# Designing a minibinder for a phage transglycosylase SLT domain-containing protein

The target is a transglycosylase SLT domain-containing protein from an uncultured Caudovirales phage.

Target sequence: MVVSIVTSLFTQAINPTPAIPELVIYKERPPLMQVDHKELARELLSKKDFKCFSYVMSKESAWKNKKNPHSSAAGVGQLLDSTYENLGMKRSKSEVAQTIAALAYIGRKYGNGGACAAALHFRKFNWY

Starting binder: MTIEQLAQRFNRLDDKADQVRALVAQALAESGADPDAEVDVFFTSDLGLGVWYNESDFTPENLAKLERDLQKLA

Predicted complex (target, then binder):
């Protein structure tokens, strides 16, 4: 049994699995062809952080890859082009990559307060 | 691993996915495959990249070349 103190993703690094190959060729089509991005977030985050993060993602996009018609905000996290530039990342059509980018944004902006600080900000100002 | 390191990993994997798609598409075209041949490129639950294609869509020569090219990306 691996006994890990799983703390908030925003306060400490999680204990990653050992190094794995970055690319695997599958001989049979996997039953699930894509990792579900909401379930990935659930696995990465504490129960508390996931509730807070899910609140924000539900309000921003209903967890879907949406485009805002009035700004550069797009994707699951409704991140701006400037947010991607500040993170040093390019936009992706992948909802998994969009979800991870939103987590990185929250980590950078809210530090140890994490997703729950972002959720509190959203409740007050209707943006995070 | 920090959340920023994780995000950079997915950004790198996303670039690699484009390269994988391009290699598979080229091998399919060279094999004369149906333009609707199925290819899946996806993130895995262990934070890596996976690819699936039907081996019967390729000539043996092009399949062998594709797999060598993919191993160089691994």
């Amino acid at each position: 049994m691996v006994v890990s103190i799983v703390t908030s993703l925003f306060t400490q690094a999680i204990n990653p699995t050992p190094a794995i190959p970055e690319l695997v060729i599958y001989k049979e089509r996997p039953p699930l062809m894509q990792v579900d991005h909401k379930e990935l977030a659930r696995e990465l985050l504490s129960k508390k952080d996931f509730k807070c993060f899910s609140y924000v993602m539900s309000k921003e996009s209903a967890w879907k890859n949406k485009k805002n018609p009035h700004s550069s905000a797009a994707g699951v996290g409704q991140l701006l082009d400037s947010t991607y530039e500040n993170l040093g990342m390019k936009r992706s059509k992948s909802e998994v990559a969009q979800t991870i980018a939103a987590l990185a944004y929250i980590g950078r902006k809210y530090g140890n307060g994490g997703a729950c600080a972002a959720a509190l900000h959203f409740r007050k100002f209707n943006w995070y | 691993m920090t959340i920023e390191q994780l995000a950079q990993r997915f950004n790198r994997l996303d670039d690699k996915a484009d390269q994988v798609r391009a290699l598979v598409a080229q091998a399919l075209a060279e094999s004369g495959a149906d333009p609707d041949a199925e290819v899946d490129v996806f993130f895995t639950s262990d934070l890596g990249l996976g690819v699936w294609y039907n081996e019967s869509d390729f000539t043996p020569e092009n399949l062998a070349k594709l797999e060598r090219d993919l191993q160089k990306l691994a």

All structures and binding outcomes here are computed predictions, not measurements.

## I3A and D40V

Is the I3A, D40V variant predicted to improve on the starting binder, our first reference?

Prediction: No, it is a step backward. In the binder's first helix, I3 packs against target L9, L103 and A104, whereas the smaller alanine reaches only L9. On the first strand, D40 forms a salt bridge with target R29 and touches M33; valine keeps neither contact. Either loss could explain the decline.

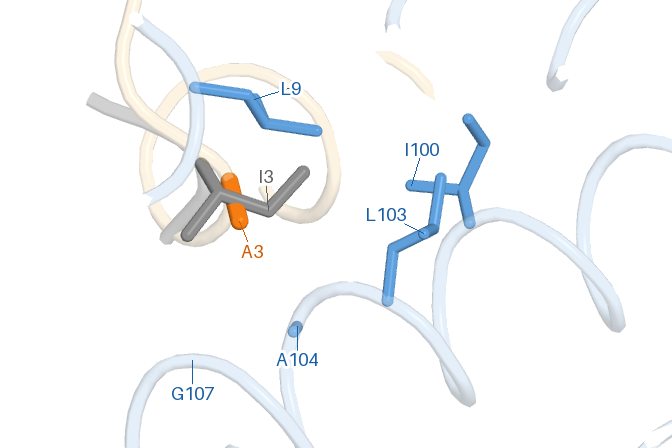
I3A, with the old side chain in gray, the new one in orange, and target residues including L9, L103 and A104 in blue. Here and below, any dashes link polar atoms that lie close in one sampled model; the discussion ignores those that don't recur across predictions.

## L6M and L49Q

Following L6M and L49Q, how does modelled binding compare with the reference?

Prediction: It is far worse, and no reliable bound structure emerges. Binder L6 normally rests against target L44 and I100. L49, on the second strand, packs against target L23 while its backbone hydrogen-bonds to E22 and V24. Polar glutamine may suit that greasy contact poorly, though methionine could share the blame.

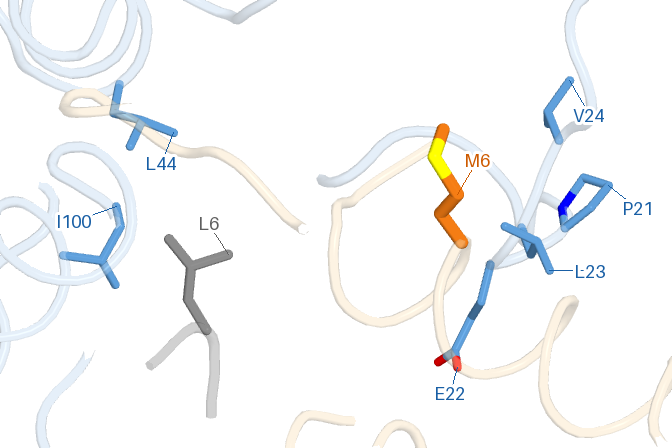
L6M, with the variant overlaid on the earlier design's pose, and target residues including L44 and I100.

## A7Q and G48D

Is the A7Q, G48D variant expected to bind better than the reference?

Prediction: No, it is weaker. Binder A7 fits against target M89 and I100. Glutamine keeps M89, trades I100 for A104 and hydrogen-bonds to the L87 backbone, while binder D48 settles against the like-charged target E22. Binder E4, Q8 and N11 all lose polar contacts, suggesting that the longer residue at position 7 disturbs its helix.

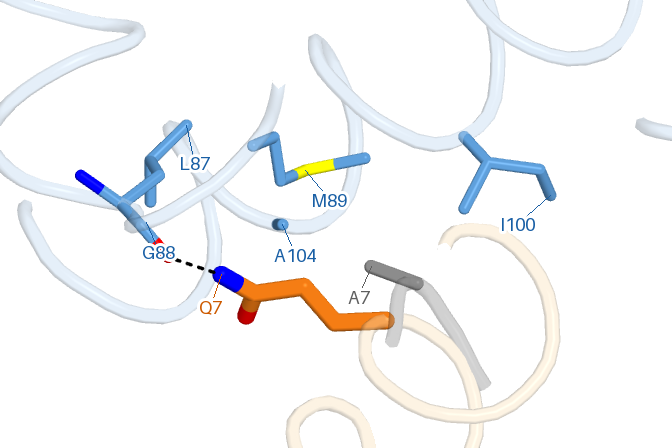
A7Q beside target L87, M89, I100 and A104.

## A7W and R12K

Can you tell whether A7W with R12K is predicted to improve on the reference?

Prediction: It is a step backward. Tryptophan still touches target M89 and I100, and lysine preserves the salt bridge to target E22. Binder F43 gains contacts, but E4, Q8 and N11 again lose some. Bulk at position 7 is a plausible cause.

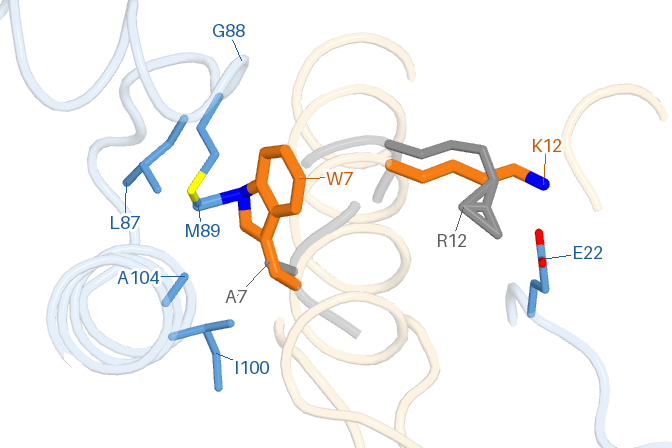
A7W and R12K with target E22, M89 and I100.

## D15E, F43R, W52E and Y53F

After D15E, F43R, W52E and Y53F, how does predicted binding compare?

Prediction: It is much worse, with no dependable pose. In the reference, binder D15 pairs with target K90, F43 touches V96, W52 lies across Y26, E28, R29 and P30, and Y53 meets I25. Exchanging two aromatic rings for charges probably sacrifices important packing.

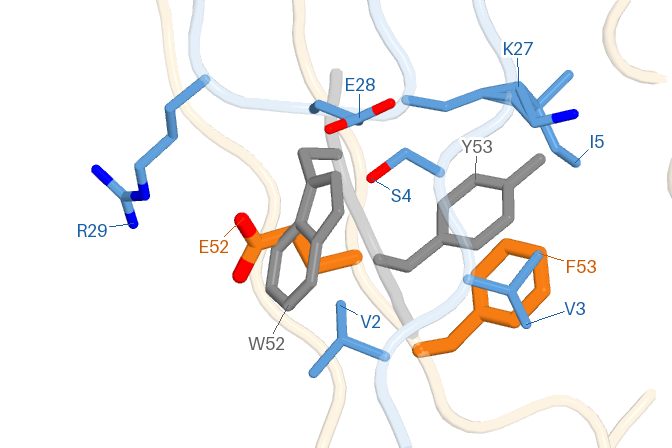
W52E and Y53F with target residues including K27, E28 and R29.

## Q5E and S45D

Is the Q5E, S45D variant a predicted improvement over the reference?

Prediction: Yes, and it becomes the new reference. Binder position 5 has no lasting target contact before or after. On the first strand, D45 only grazes target S8 and Q12, and binder I3 loses target L9. These contacts do not explain the gain.

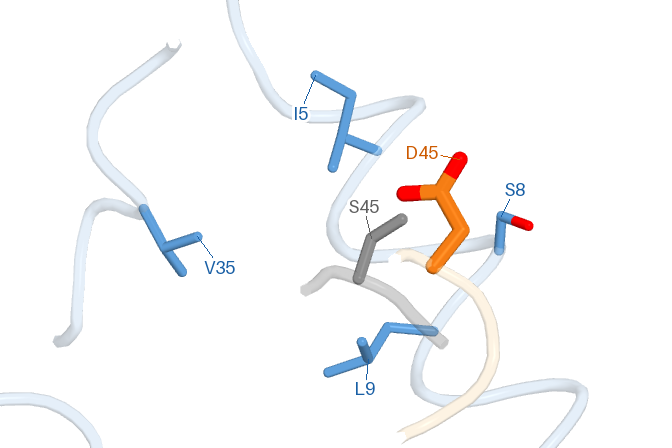
S45D near target I5, S8, L9 and V35.

## D14K and L47F

Would you expect D14K with L47F to improve modelled binding?

Prediction: No, it is a large step backward, without a trustworthy pose. Binder D14, in the first helix, hydrogen-bonds to target S92 in the reference, and loop residue L47 packs against target L9. The charge reversal and the larger ring arrive together, so their effects cannot be separated.

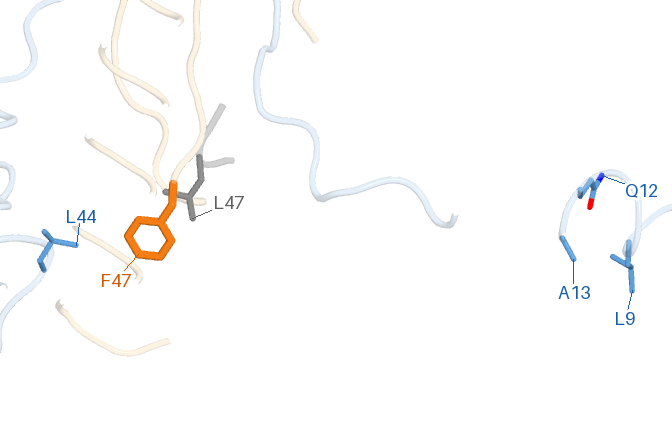
L47F near target L9, Q12, A13 and L44.

## E4D and R12M

Following E4D and R12M, how does the binder's computed binding compare with the reference?

Prediction: It binds worse. The shorter aspartate still pairs with target R108, but uncharged methionine gives up the salt bridge to target E22. Binder I3 regains target L9 while A7 loses I100, so the cost may involve helix packing as well as charge.

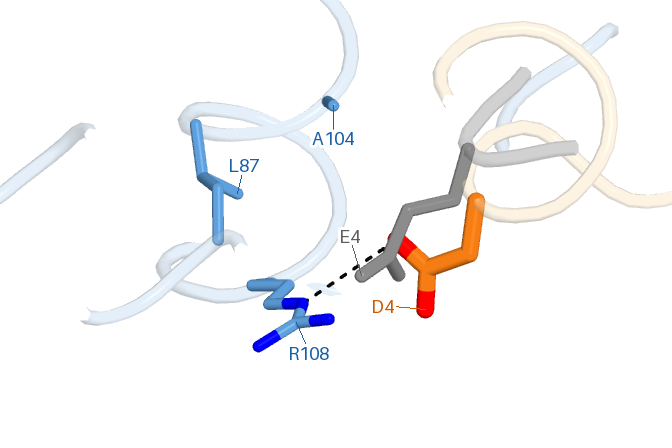
E4D with target L87, A104 and R108.

## D36N and A74S

Is the D36N, A74S variant expected to outperform the reference?

Prediction: No, it is on par, and the reference stays. Binder loop position 36 stays clear of the target, and the last residue, 74, merely brushes target L23 either way. Mild changes at the periphery appear to matter little.

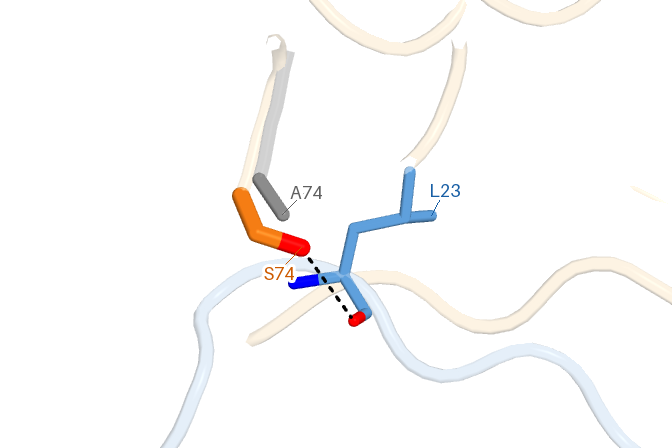
A74S beside target L23.

## A7Q, N11S, D45K and Y53F

Would you say that A7Q, N11S, D45K and Y53F together make a predicted improvement?

Prediction: No, a step backward. Binder Q7 again reaches the target's L87 backbone at the expense of I100. The short S11 loses target M89 and K90, K45 finds no partner, and F53 keeps target I25. The pose shifts and binder E4 loses target R108, as in both earlier enlargements of A7.

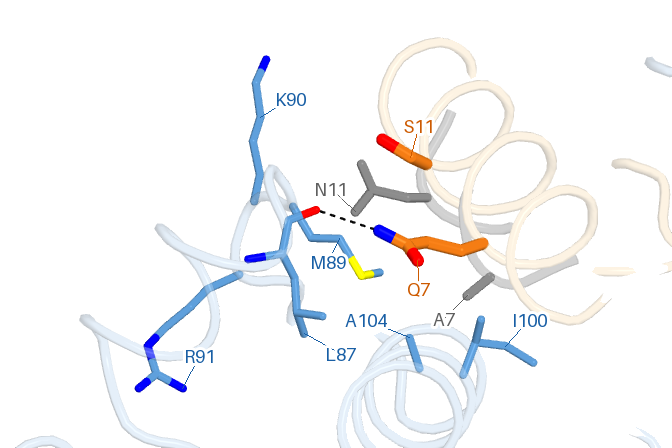
A7Q and N11S with target L87, M89, K90 and I100.

## D14K and T44V

With D14K and T44V, how does modelled binding compare with the reference?

Prediction: It is far worse, and the binder cannot be placed with confidence. Lysine replaces the aspartate that bonds to target S92, and valine replaces a first-strand threonine that only skims target Y26. Both D14K variants so far fare badly on this reference, but without a pose the reason is uncertain.

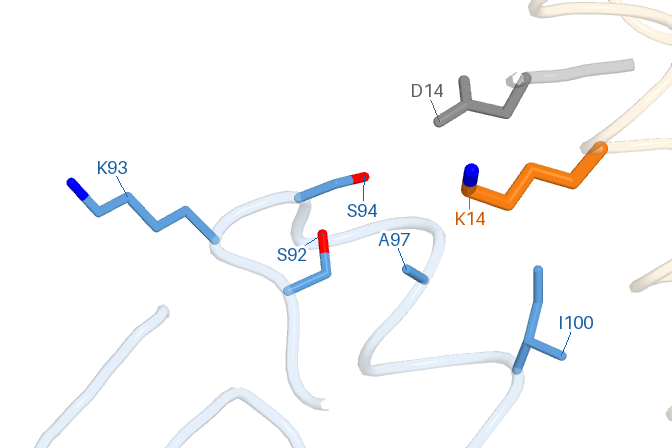
D14K near target S92, K93, S94 and A97.

## Q8L, L47F, E55Q and A74S

Is the Q8L, L47F, E55Q, A74S variant predicted to bind better?

Prediction: Yes, and all four substitutions are carried forward. In the first helix, L8 swaps a hydrogen bond to the target's L87 backbone for hydrophobic packing on M89. Binder F47 lets go of target L9, and D46 loses I20, while Q55 brushes target K27 and S74 brushes P21 and L23. The leucine contact may help, but no substitution is tested alone.

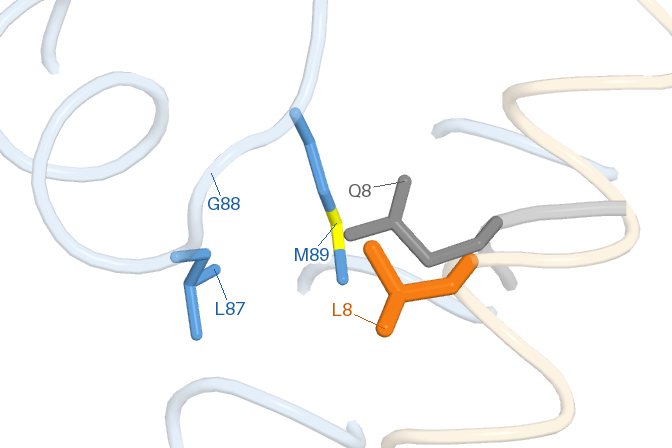
Q8L with target L87, G88 and M89.

## A7V, K16L, F42H and L49Y

Can you judge whether A7V, K16L, F42H and L49Y improve on the reference in the model?

Prediction: They are a large step backward. Binder V7 loses target I100, L16 cannot keep the salt bridge to E22, and H42 trades P30 for Q34. Y49 retains its backbone pairing and target L23. Binder L8 and N11 also leave target M89, and R9 leaves E22, losses that probably outweigh F47's new contact with target L40.

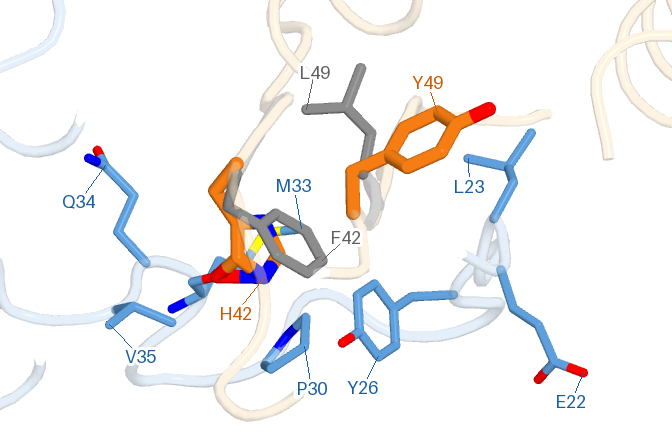
L49Y and F42H with target E22, L23, Y26, P30 and M33.

## E4K and E5A

Following E4K and E5A, how does expected binding compare?

Prediction: It is much worse. Binder K4 replaces an acid paired with target R108 by a like charge, and only grazes target L87. Position 5 remains out of contact, while binder L8 loses target M89. The charge reversal is the likelier cause, although E5A also removes a negative charge.

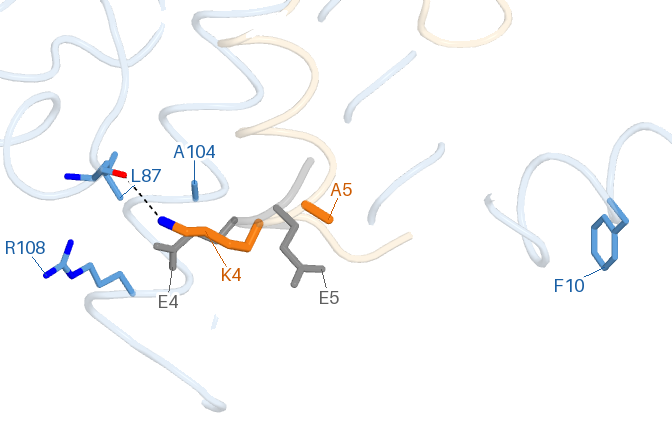
E4K and E5A with target F10, L87, A104 and R108.

## D14K and T44V

Is the D14K, T44V variant a predicted improvement over the present reference?

Prediction: Yes, and it becomes the reference. Binder K14 leaves target S92 and packs against V96, presumably using its long hydrocarbon stem, while V44 packs against target V6. The pose shifts: binder I3 exchanges target A104 for L45, D49 and G107, and A7 leaves M89 and I100.

This same pair fares far worse before Q8L, L47F, E55Q and A74S are present. Something in that group may make the new pose accessible: a substitution's value depends on its background.

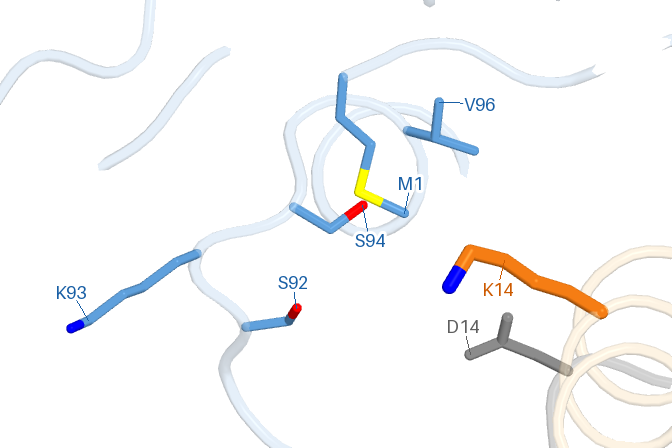
D14K with target M1, S92, S94 and V96.

## V44T and S74A

Would you expect V44T with S74A to improve computed binding?

Prediction: No, it is a step backward. Binder T44 packs against target Y26 instead of V6, and A74 still skims L23. Binder R9 and R12 gain salt bridges to target E22, but I3, F10 and K14 lose D49, L40 and V96, respectively. Since position 74 seems to matter little earlier, losing valine is the likelier cause.

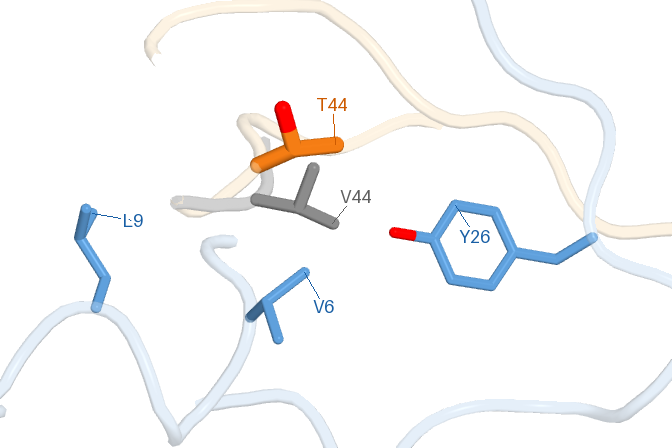
V44T with target V6, L9 and Y26.

## K14E and F47L

After K14E and F47L, how does predicted binding compare with the reference?

Prediction: It is far worse. Binder E14 abandons target V96 to hydrogen-bond with S92, and L47 packs against target L9 and Q12. The pose shifts, returning binder A7 to target M89 and pulling I3 from L45, D49 and G107. The binder seems to slip toward its earlier, less favored placement.

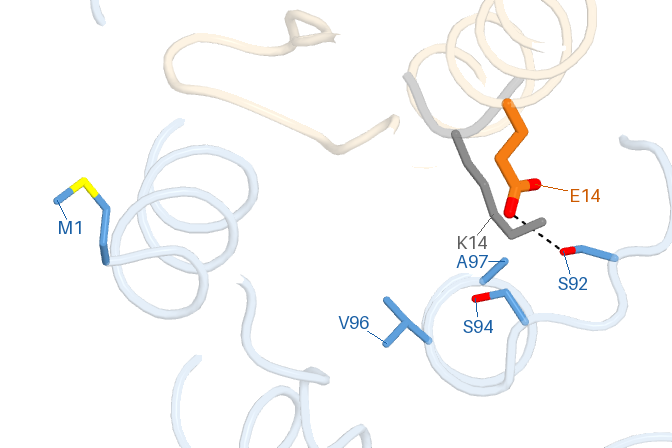
K14E with target M1, S92, S94 and V96.

## D40I and L49Y

Is the D40I, L49Y variant expected to bind better than the reference?

Prediction: No, it is far worse and has no reliable pose. Isoleucine cannot reproduce binder D40's salt bridge with target R29, and tyrosine puts a larger ring where L49 meets target L23. Either could be responsible, as both positions feature in earlier declines.

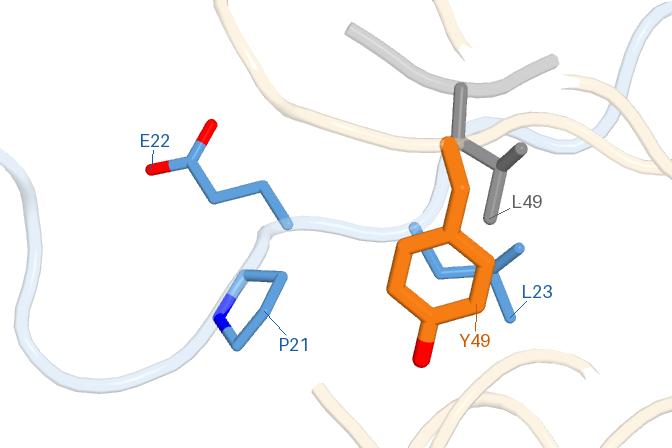
L49Y with target P21, E22 and L23.

## What this target wants from a binder

The best design carries Q5E, Q8L, D14K, T44V, S45D, L47F, E55Q and A74S. It is predicted to bind far better than the starting binder, with a confidently modelled interface.

Final binder: MTIEELALRFNRLKDKADQVRALVAQALAESGADPDAEVDVFFVDDFGLGVWYNQSDFTPENLAKLERDLQKLS

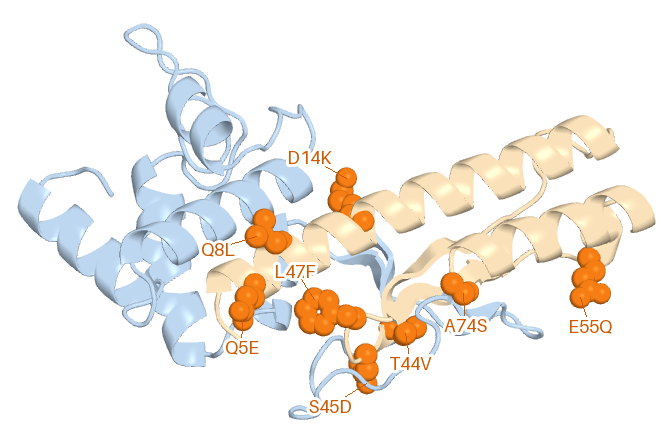
The final complex, with the target pale blue, the binder pale orange, and side chains that differ from the start as orange spheres.

The predictions favor a hydrophobic face on the binder's first helix. I3 meets target L45, L103 and G107, L6 meets L44, a small A7 fits against L103 and A104, and F10 covers L40, L44 and I100. In this pose and background, a long lysine at position 14 suits target V96.

They also favor two strands that pair backbones with the target and add nonpolar packing. Binder F43 bonds to target S4 and V6, with V44 packing on V6, while L49 and V51 bond to target E22, V24 and Y26. Aromatic F42 and W52 flank target Y26, and binder V20, Y53 and L70 help cover target L23 and I25.

Complementary charges complete the interface: binder E4 faces target R108, E38 and D40 face R29, and K16 faces E22.

The predictions argue against shrinking I3, enlarging A7, replacing L49 with glutamine or tyrosine, putting charges at F43 and W52, or removing the acids at 4 and 40. Each warning comes from combined substitutions, so it remains an inference, and one that may change with the binder's pose.